# Side chains of a minibinder against a DjlA domain protein

The target was a bacterial co-chaperone DjlA N-terminal domain-containing protein.

Target sequence: MGLLSMFRSDKPAKKASDDVLLLHTMLLMAGADGYLDQAEVETVEAYFTQLPEFEGKAFQDIYGEAKKLVARFPNLRESVKALSGLSNEKVRKKAFVLAADLAMASGDVDENEDELLTAMQRILEIDDGTAQKVLEVLSMKYAR

Starting minibinder sequence: SEEERELRAALRYLRTPAGRRIYAKGREIAREVGRRWSGKPAFLLFHTKVIPELRKAGAEPDLAWHTALYLYRKFLGR

Folding the sequences together gives this model.
């Protein structure tokens, strides 16, 4: 019965797991302008396939759970609050790194992405020094 | 509109003594960031460095974000 109990996440008291919340983070950032088109979903899927948290997992299963999570909020912006459910500091930092990487990968300045990343820093409890280090390193990755 | 109200609040804040000190710090941060980075990296890094200074100076989160956006546009925008 272990597998069936994992899929009963519609219970009101059950919190989303870290893998669902990590994917949710990436989907939020990819859809920061309010849209999440197929190309953006494919970009997120490419990130998904490279992370150890998702080894052996099907993207569509975790994506389905992330969509159910979003549906419990009035809008996409409010669903950022769900990220407070990440279980520990290490995974919160991983979420912030993924969000910042996606924000920089798009190339164009996007105020919606910056506003969202700023909100994520607060929700994830990422101190200012750590956030600055993350962005400095990623600036090296995306420097032209 | 909401954007206009936020801009007016940011400009009012920047006229205060604390706001004038933040303006000077923002200019220095913009020079540092702009020497090393451009485009998206400069945008995100500028905000991440300036918002903490605004918060220390007493700006609430929304005011801090909108003031940082104004300073970015002023010093590093096209």
């Amino acid at each position: 019965m272990g597998l069936l109990s994992m899929f009963r996440s519609d219970k009101p008291a059950k919190k989303a797991s870290d893998d669902v919340l990590l994917l949710h983070t990436m989907l939020l950032m990819a859809g920061a302008d309010g849209y999440l088109d197929q190309a953006e979903v494919e970009t997120v899927e490419a990130y998904f396939t490279q992370l150890p948290e998702f080894e052996g997992k099907a993207f569509q299963d975790i994506y389905g759970e992330a969509k159910k999570l979003v549906a419990r909020f009035p809008n996409l912006r409010e669903s950022v609050k769900a990220l407070s459910g990440l279980s520990n500091e290490k995974v919160r930092k991983k979420a912030f790194v993924l969000a910042a990487d996606l924000a920089m990968a798009s190339g164009d300045v996007d105020e919606n992405e910056d506003e969202l990343l700023t909100a994520m820093q607060r929700i994830l409890e990422i101190d200012d020094g750590t956030a600055q280090k993350v962005l400095e390193v990623l600036s090296m990755k995306y420097a032209r | 509109s909401e954007e206009e109200r936020e801009l007016r609040a940011a400009l009012r804040y920047l006229r205060t003594p604390a706001g004038r000190r933040i303006y000077a710090k923002g200019r220095e941060i913009a020079r540092e960031v702009g020497r090393r980075w451009s485009g998206k990296p400069a945008f995100l890094l500028f905000h991440t460095k300036v918002i903490p200074e605004l918060r220390k100076a007493g700006a609430e989160p929304d005011l801090a974000w909108h003031t940082a956006l104004y300073l970015y546009r002023k010093f590093l925008g096209r």

Every structure and every change in binding here was computed by a model rather than measured.

## The binder's third helix and its flanks

With L to F at position 44 in place, the target was predicted to be engaged far worse than by the running best, at this point the starting design. L44, in the binder's third helix, had nestled against the target's A103, M104, D114 and L135. The mutant could not be placed reliably, so we could only infer that the ring was too bulky there.

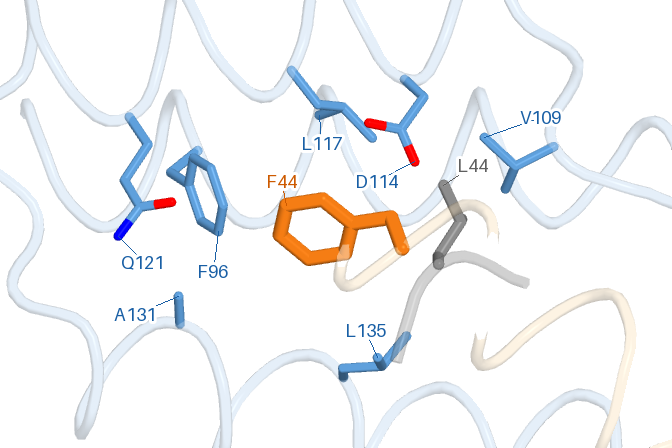
L to F at position 44 near target F96, D114, L117 and L135, with the old side chain in gray, the new one in orange and target residues in blue. Only one of the repeated predictions is pictured each time, with dashes for its possible hydrogen bonds; the description keeps to bonds found in a majority of the models.

The mutant with W to Y at position 65 performed far worse in the model than the running best. From the fourth helix, W65 had leaned on target E111, E115 and T118 and hydrogen bonded to D114. Tyrosine presents its polar group in a different place, which may have mattered, but there was no trustworthy complex to inspect.

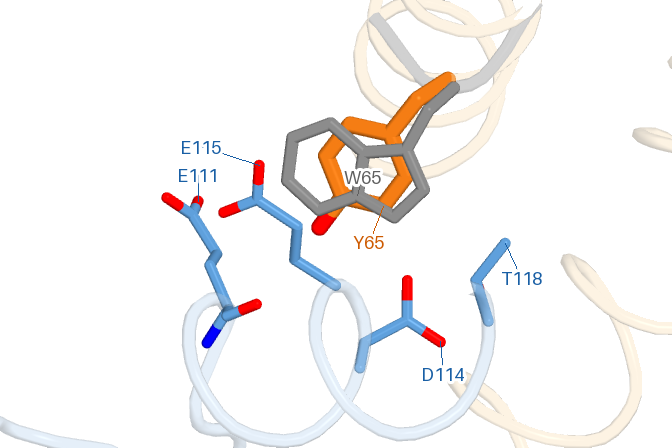
W to Y at position 65, laid onto the earlier design's pose, with target E111, D114, E115 and T118.

With W to T at position 37, the prediction was that the binder might well hold the target less avidly. W37 reached from a loop to cover target S139, M140 and A143. Threonine was probably too small to span that surface, although the mutant's placement remained uncertain.

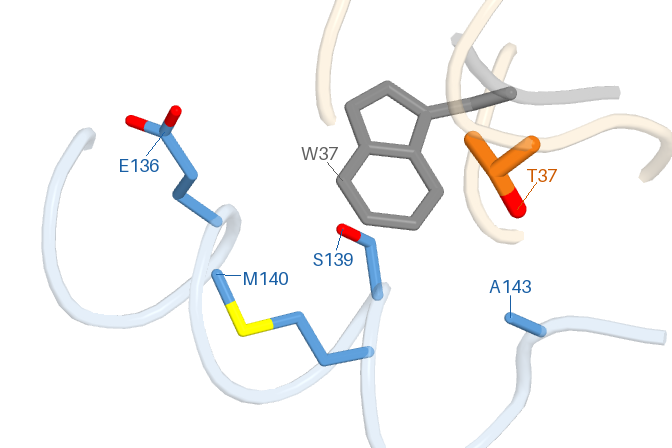
W to T at position 37, beside target S139, M140 and A143.

In this binder, K to M at position 40 sharply reduced predicted binding. K40, in the third helix, had hydrogen bonded to target S106 and the backbone of A103 and D108, formed a salt bridge with E113, and lain along M104 and V109. Methionine offers similar length without the charge or the hydrogen bond donor, a plausible reason why no convincing binding mode emerged.

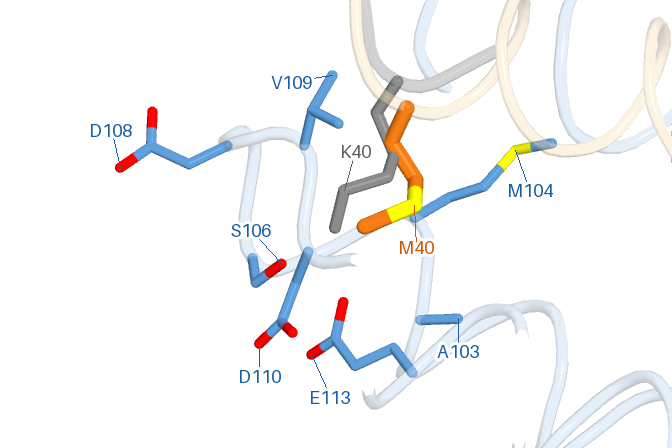
K to M at position 40, superimposed on the earlier design's pose, with target A103, S106, D108 and E113.

For P to L at position 41, modelled engagement with the target likely faded a great deal. The compact P41, early in the third helix, had fitted against target M104 and S139. The mutant found no dependable arrangement, perhaps because leucine needed more room or lacked proline's restraint on the backbone.

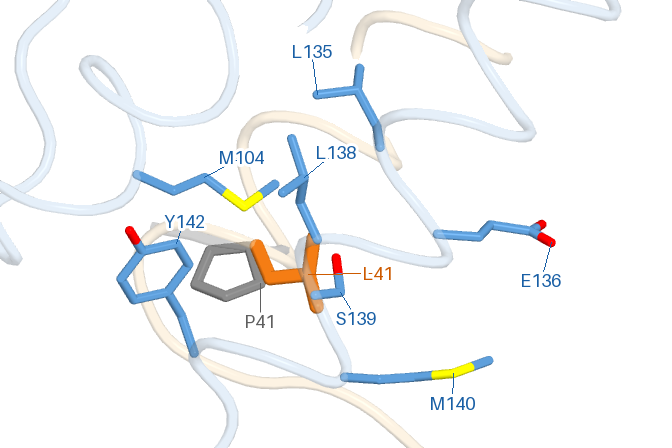
P to L at position 41, overlaid on the earlier design's pose, with target M104, S139 and Y142.

With W to I at position 37 in place, the computed engagement was far worse than for the running best. The model could not settle where this mutant sat. A hydrophobic side chain alone was apparently no substitute for tryptophan's broad face over target S139, M140 and A143. The starting design remained the running best.

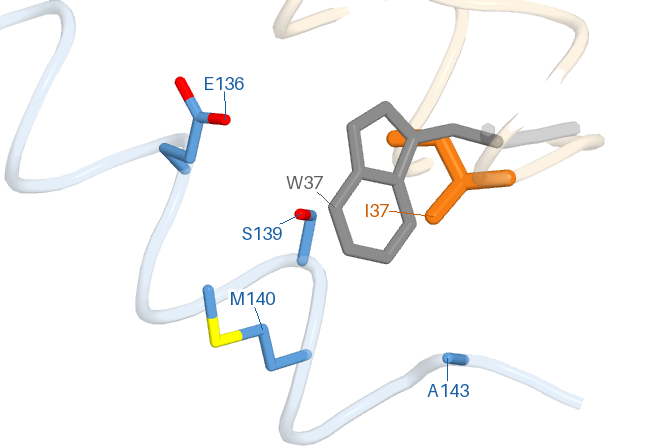
W to I at position 37, near target E136, S139, M140 and A143.

Against the target, the mutant with T to F at position 48 was predicted to perform far better than the running best. T48, in the third helix, had touched target A131, Q132 and L135. F48 kept L135 and the backbone hydrogen bond to Q132 while reaching target F96, L117, T118 and Q121, which suggested that the ring filled a largely hydrophobic pocket.

Elsewhere, binder H47 gained a hydrogen bond to target T118, binder R55 formed a salt bridge with target D128, and binder F43 lost touch with target E111. This mutant became the running best.

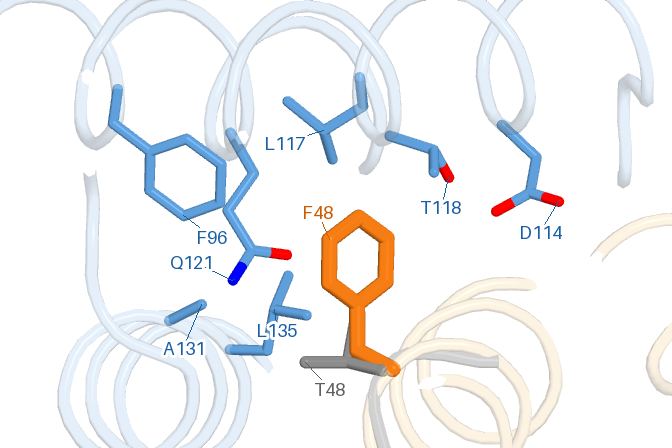
T to F at position 48, among target F96, L117, T118, Q121 and L135.

## Around the rim of the interface

With R to H at position 73, the binder was expected to hold the target much as before. This fourth-helix position traded a salt bridge with target E111 for a hydrogen bond, and binder H47 lost its bond to target T118. A full positive charge therefore seemed dispensable here. The running best kept R73.

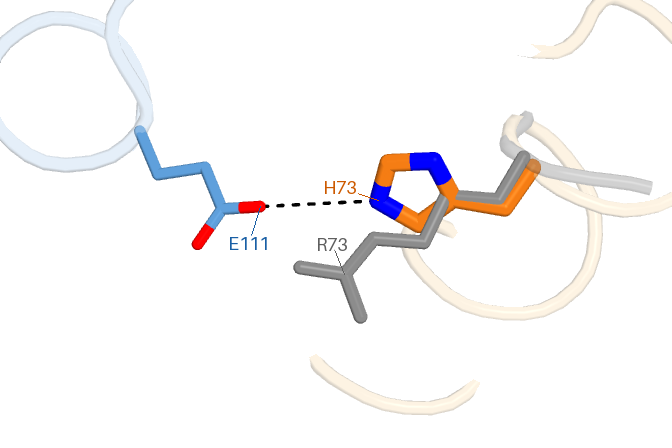
R to H at position 73, next to target E111.

The replacement W to N at position 37 greatly reduced computed binding. Where tryptophan had covered target S139, M140 and A143, asparagine only grazed S139. Binder R55 also lost its salt bridge with target D128, while binder F48 picked up target A131. The uncovered patch was the likeliest cost.

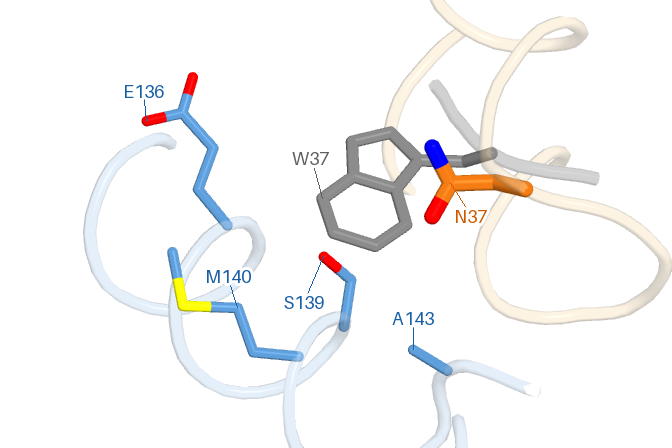
W to N at position 37, with target S139, M140 and A143.

With P to I at position 41, engagement likely fell steeply, according to the model. Proline's fit against target M104 and S139 gave way to a complex too uncertain to read. Taken with the leucine result, this suggested that the site depended on proline's small size or its backbone geometry.

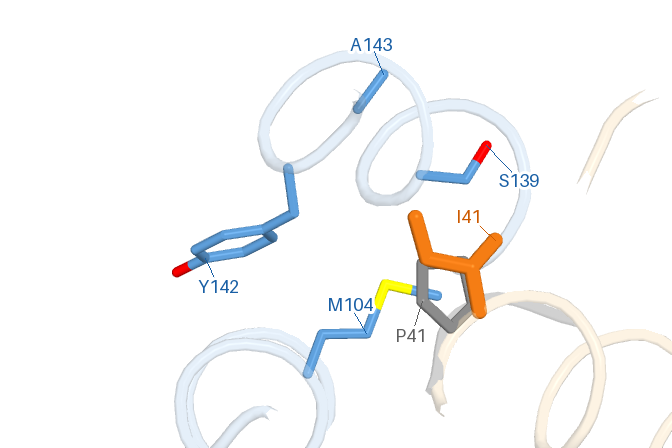
P to I at position 41, near target M104, S139, Y142 and A143.

With W to F at position 65 in place, the target was predicted to be engaged better than by the running best. F65 rested on target D114 and E115, giving up tryptophan's hydrogen bond to D114 and its contacts with E111 and T118. Those changes did not explain the gain. A smaller ring without a hydroxyl may have sat more comfortably, though tyrosine had been tried before F48 was present. F65 joined F48 in the running best.

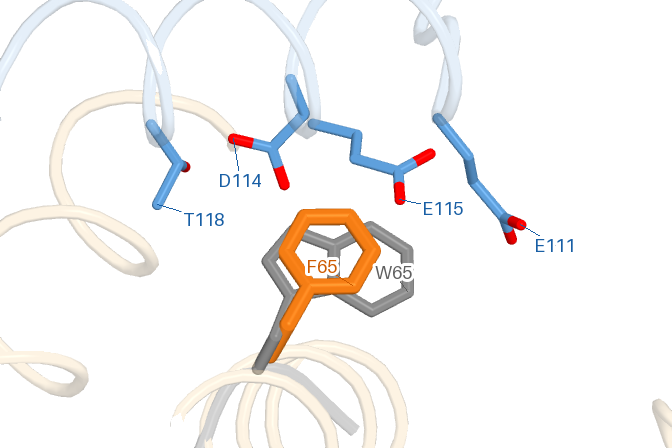
W to F at position 65, beside target E111, D114, E115 and T118.

The mutant with P to H at position 52 performed worse in the calculation than the running best. P52, in the third helix, had rested against target D128, and histidine kept that contact and added a hydrogen bond. Binder F65 also reached target T118. However, binder L45 parted from target E136, and binder F48 lost its backbone hydrogen bond to target Q132, hinting that the helix had shifted. P52 stayed.

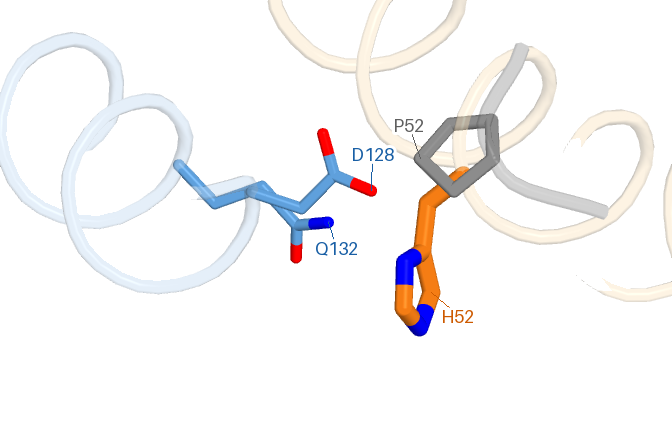
P to H at position 52, with target D128 and Q132.

## Along the third helix and the loop before it

With L to N at position 44, the model indicated that the binder might well bind far less avidly. In the running best, leucine touched target M104, D114 and L135, whereas asparagine retained only M104. Binder K40 lost contact with target V109, and binder R55 left target D128 and came close to the like-charged R122. With both a larger ring and a polar amide disfavored, this site appeared to suit a medium-sized aliphatic side chain.

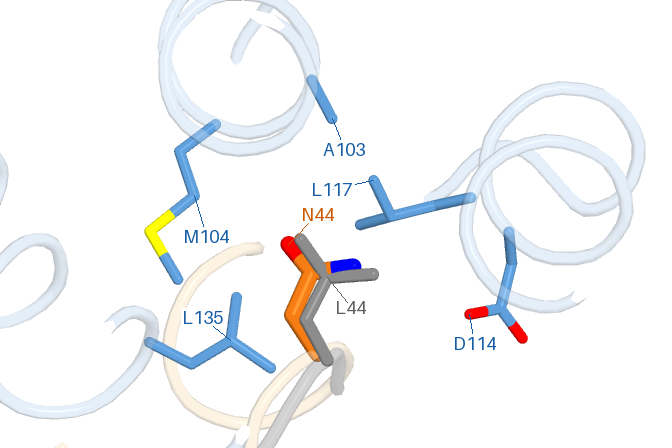
L to N at position 44, among target A103, M104, D114 and L135.

In this binder, I to N at position 51 boosted predicted binding. Neither residue at this third-helix position made a lasting contact with the target, so the contacts offered no explanation. An indirect effect on the binder's own conformation was one possibility. N51 was carried forward with F48 and F65.

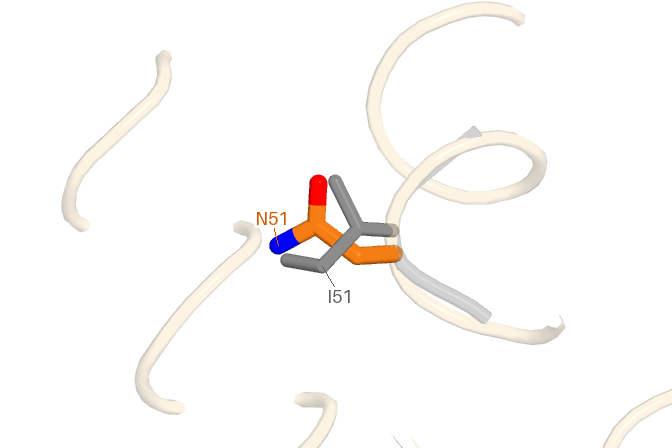
I to N at position 51, with no target residue close enough to be drawn.

For K to H at position 40, computed engagement likely weakened by a wide margin. Histidine preserved the hydrogen bonds to the backbone of target A103 and D108 but lost the bond to S106 and the salt bridge with E113. Binder L44 also slipped off target A103. Like methionine, the mostly neutral histidine pointed to a need for lysine's charged tip, and K40 stayed.

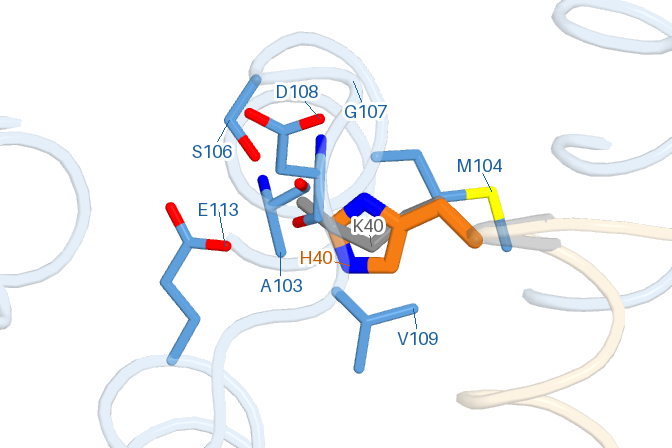
K to H at position 40, near target A103, S106, D108 and E113.

With W to Q at position 37 in place, the target was engaged worse in the model than by the running best. Glutamine touched and hydrogen bonded to target S139 but did not reach M140 or A143. As with the other replacements here, the lost breadth of tryptophan seemed to matter, and a new polar bond did not make up for it.

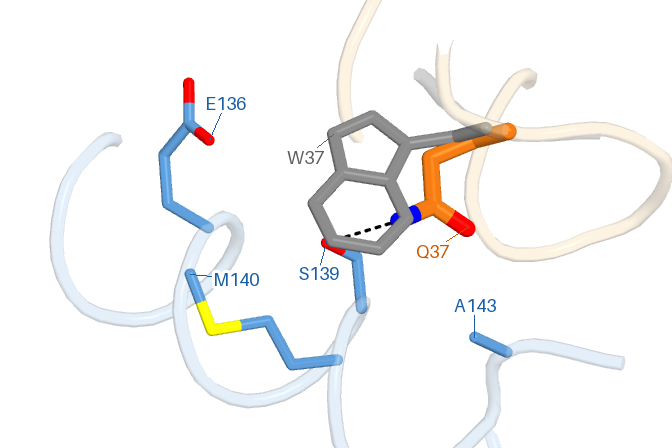
W to Q at position 37, alongside target S139, M140 and A143.

Against the target, the mutant with F to Y at position 48 was predicted to perform worse than the running best. Tyrosine added hydrogen bonds to target T118 and the backbone of L117 and T118, and it touched A131, but it no longer packed against F96, T118 or Q121. Binder L44 exchanged target A103 for L135. Satisfying the hydroxyl may have drawn the ring away from its best hydrophobic fit, and F48 was retained.

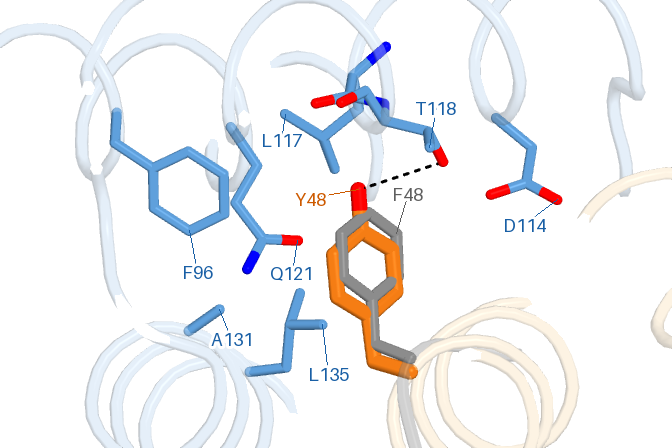
F to Y at position 48, among target F96, L117, T118, Q121 and A131.

## The interface as a whole

The best design overall combined T to F at position 48, I to N at position 51 and W to F at position 65. It was predicted to bind far better than the starting design, and its interface was modelled with confidence.

Final sequence: SEEERELRAALRYLRTPAGRRIYAKGREIAREVGRRWSGKPAFLLFHFKVNPELRKAGAEPDLAFHTALYLYRKFLGR

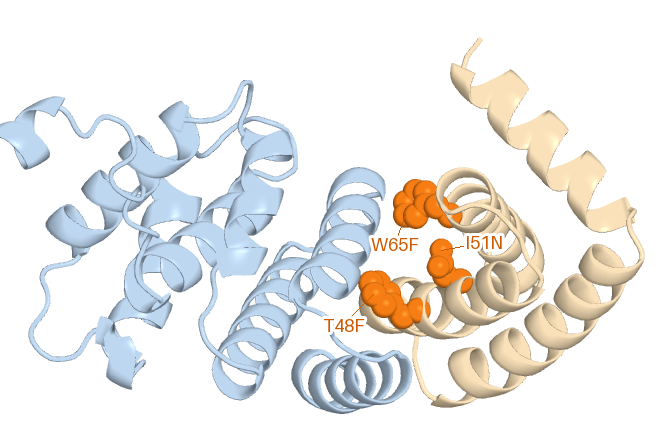
The whole final complex, with the target in pale blue, the binder in pale orange and the side chains that differ from the start as orange spheres.

So what did this target want from a binder? The predictions favored an interface carried by the binder's third helix. That meant a long, positive K40 reaching target S106 and E113, a compact P41 against target M104 and S139, an aliphatic L44 beside target A103 and M104, and a nonpolar aromatic F48 among target F96, L117 and L135. On the flanks, they favored the broad W37 over target S139, M140 and A143, and the plain ring of F65 against target D114 and E115. Binder position 73 accepted arginine or histidine, and asparagine was preferred to isoleucine at 51 for reasons that remained unclear.

The predictions argued against smaller side chains at 37, losing the charge at 40, displacing the prolines at 41 and 52, an aromatic or polar residue at 44, and tyrosine at 48 or 65. New hydrogen bonds at 37, 48 and 52 all came with lost contacts and weaker predicted binding, so the model favored preserving a close fit over adding a polar bond.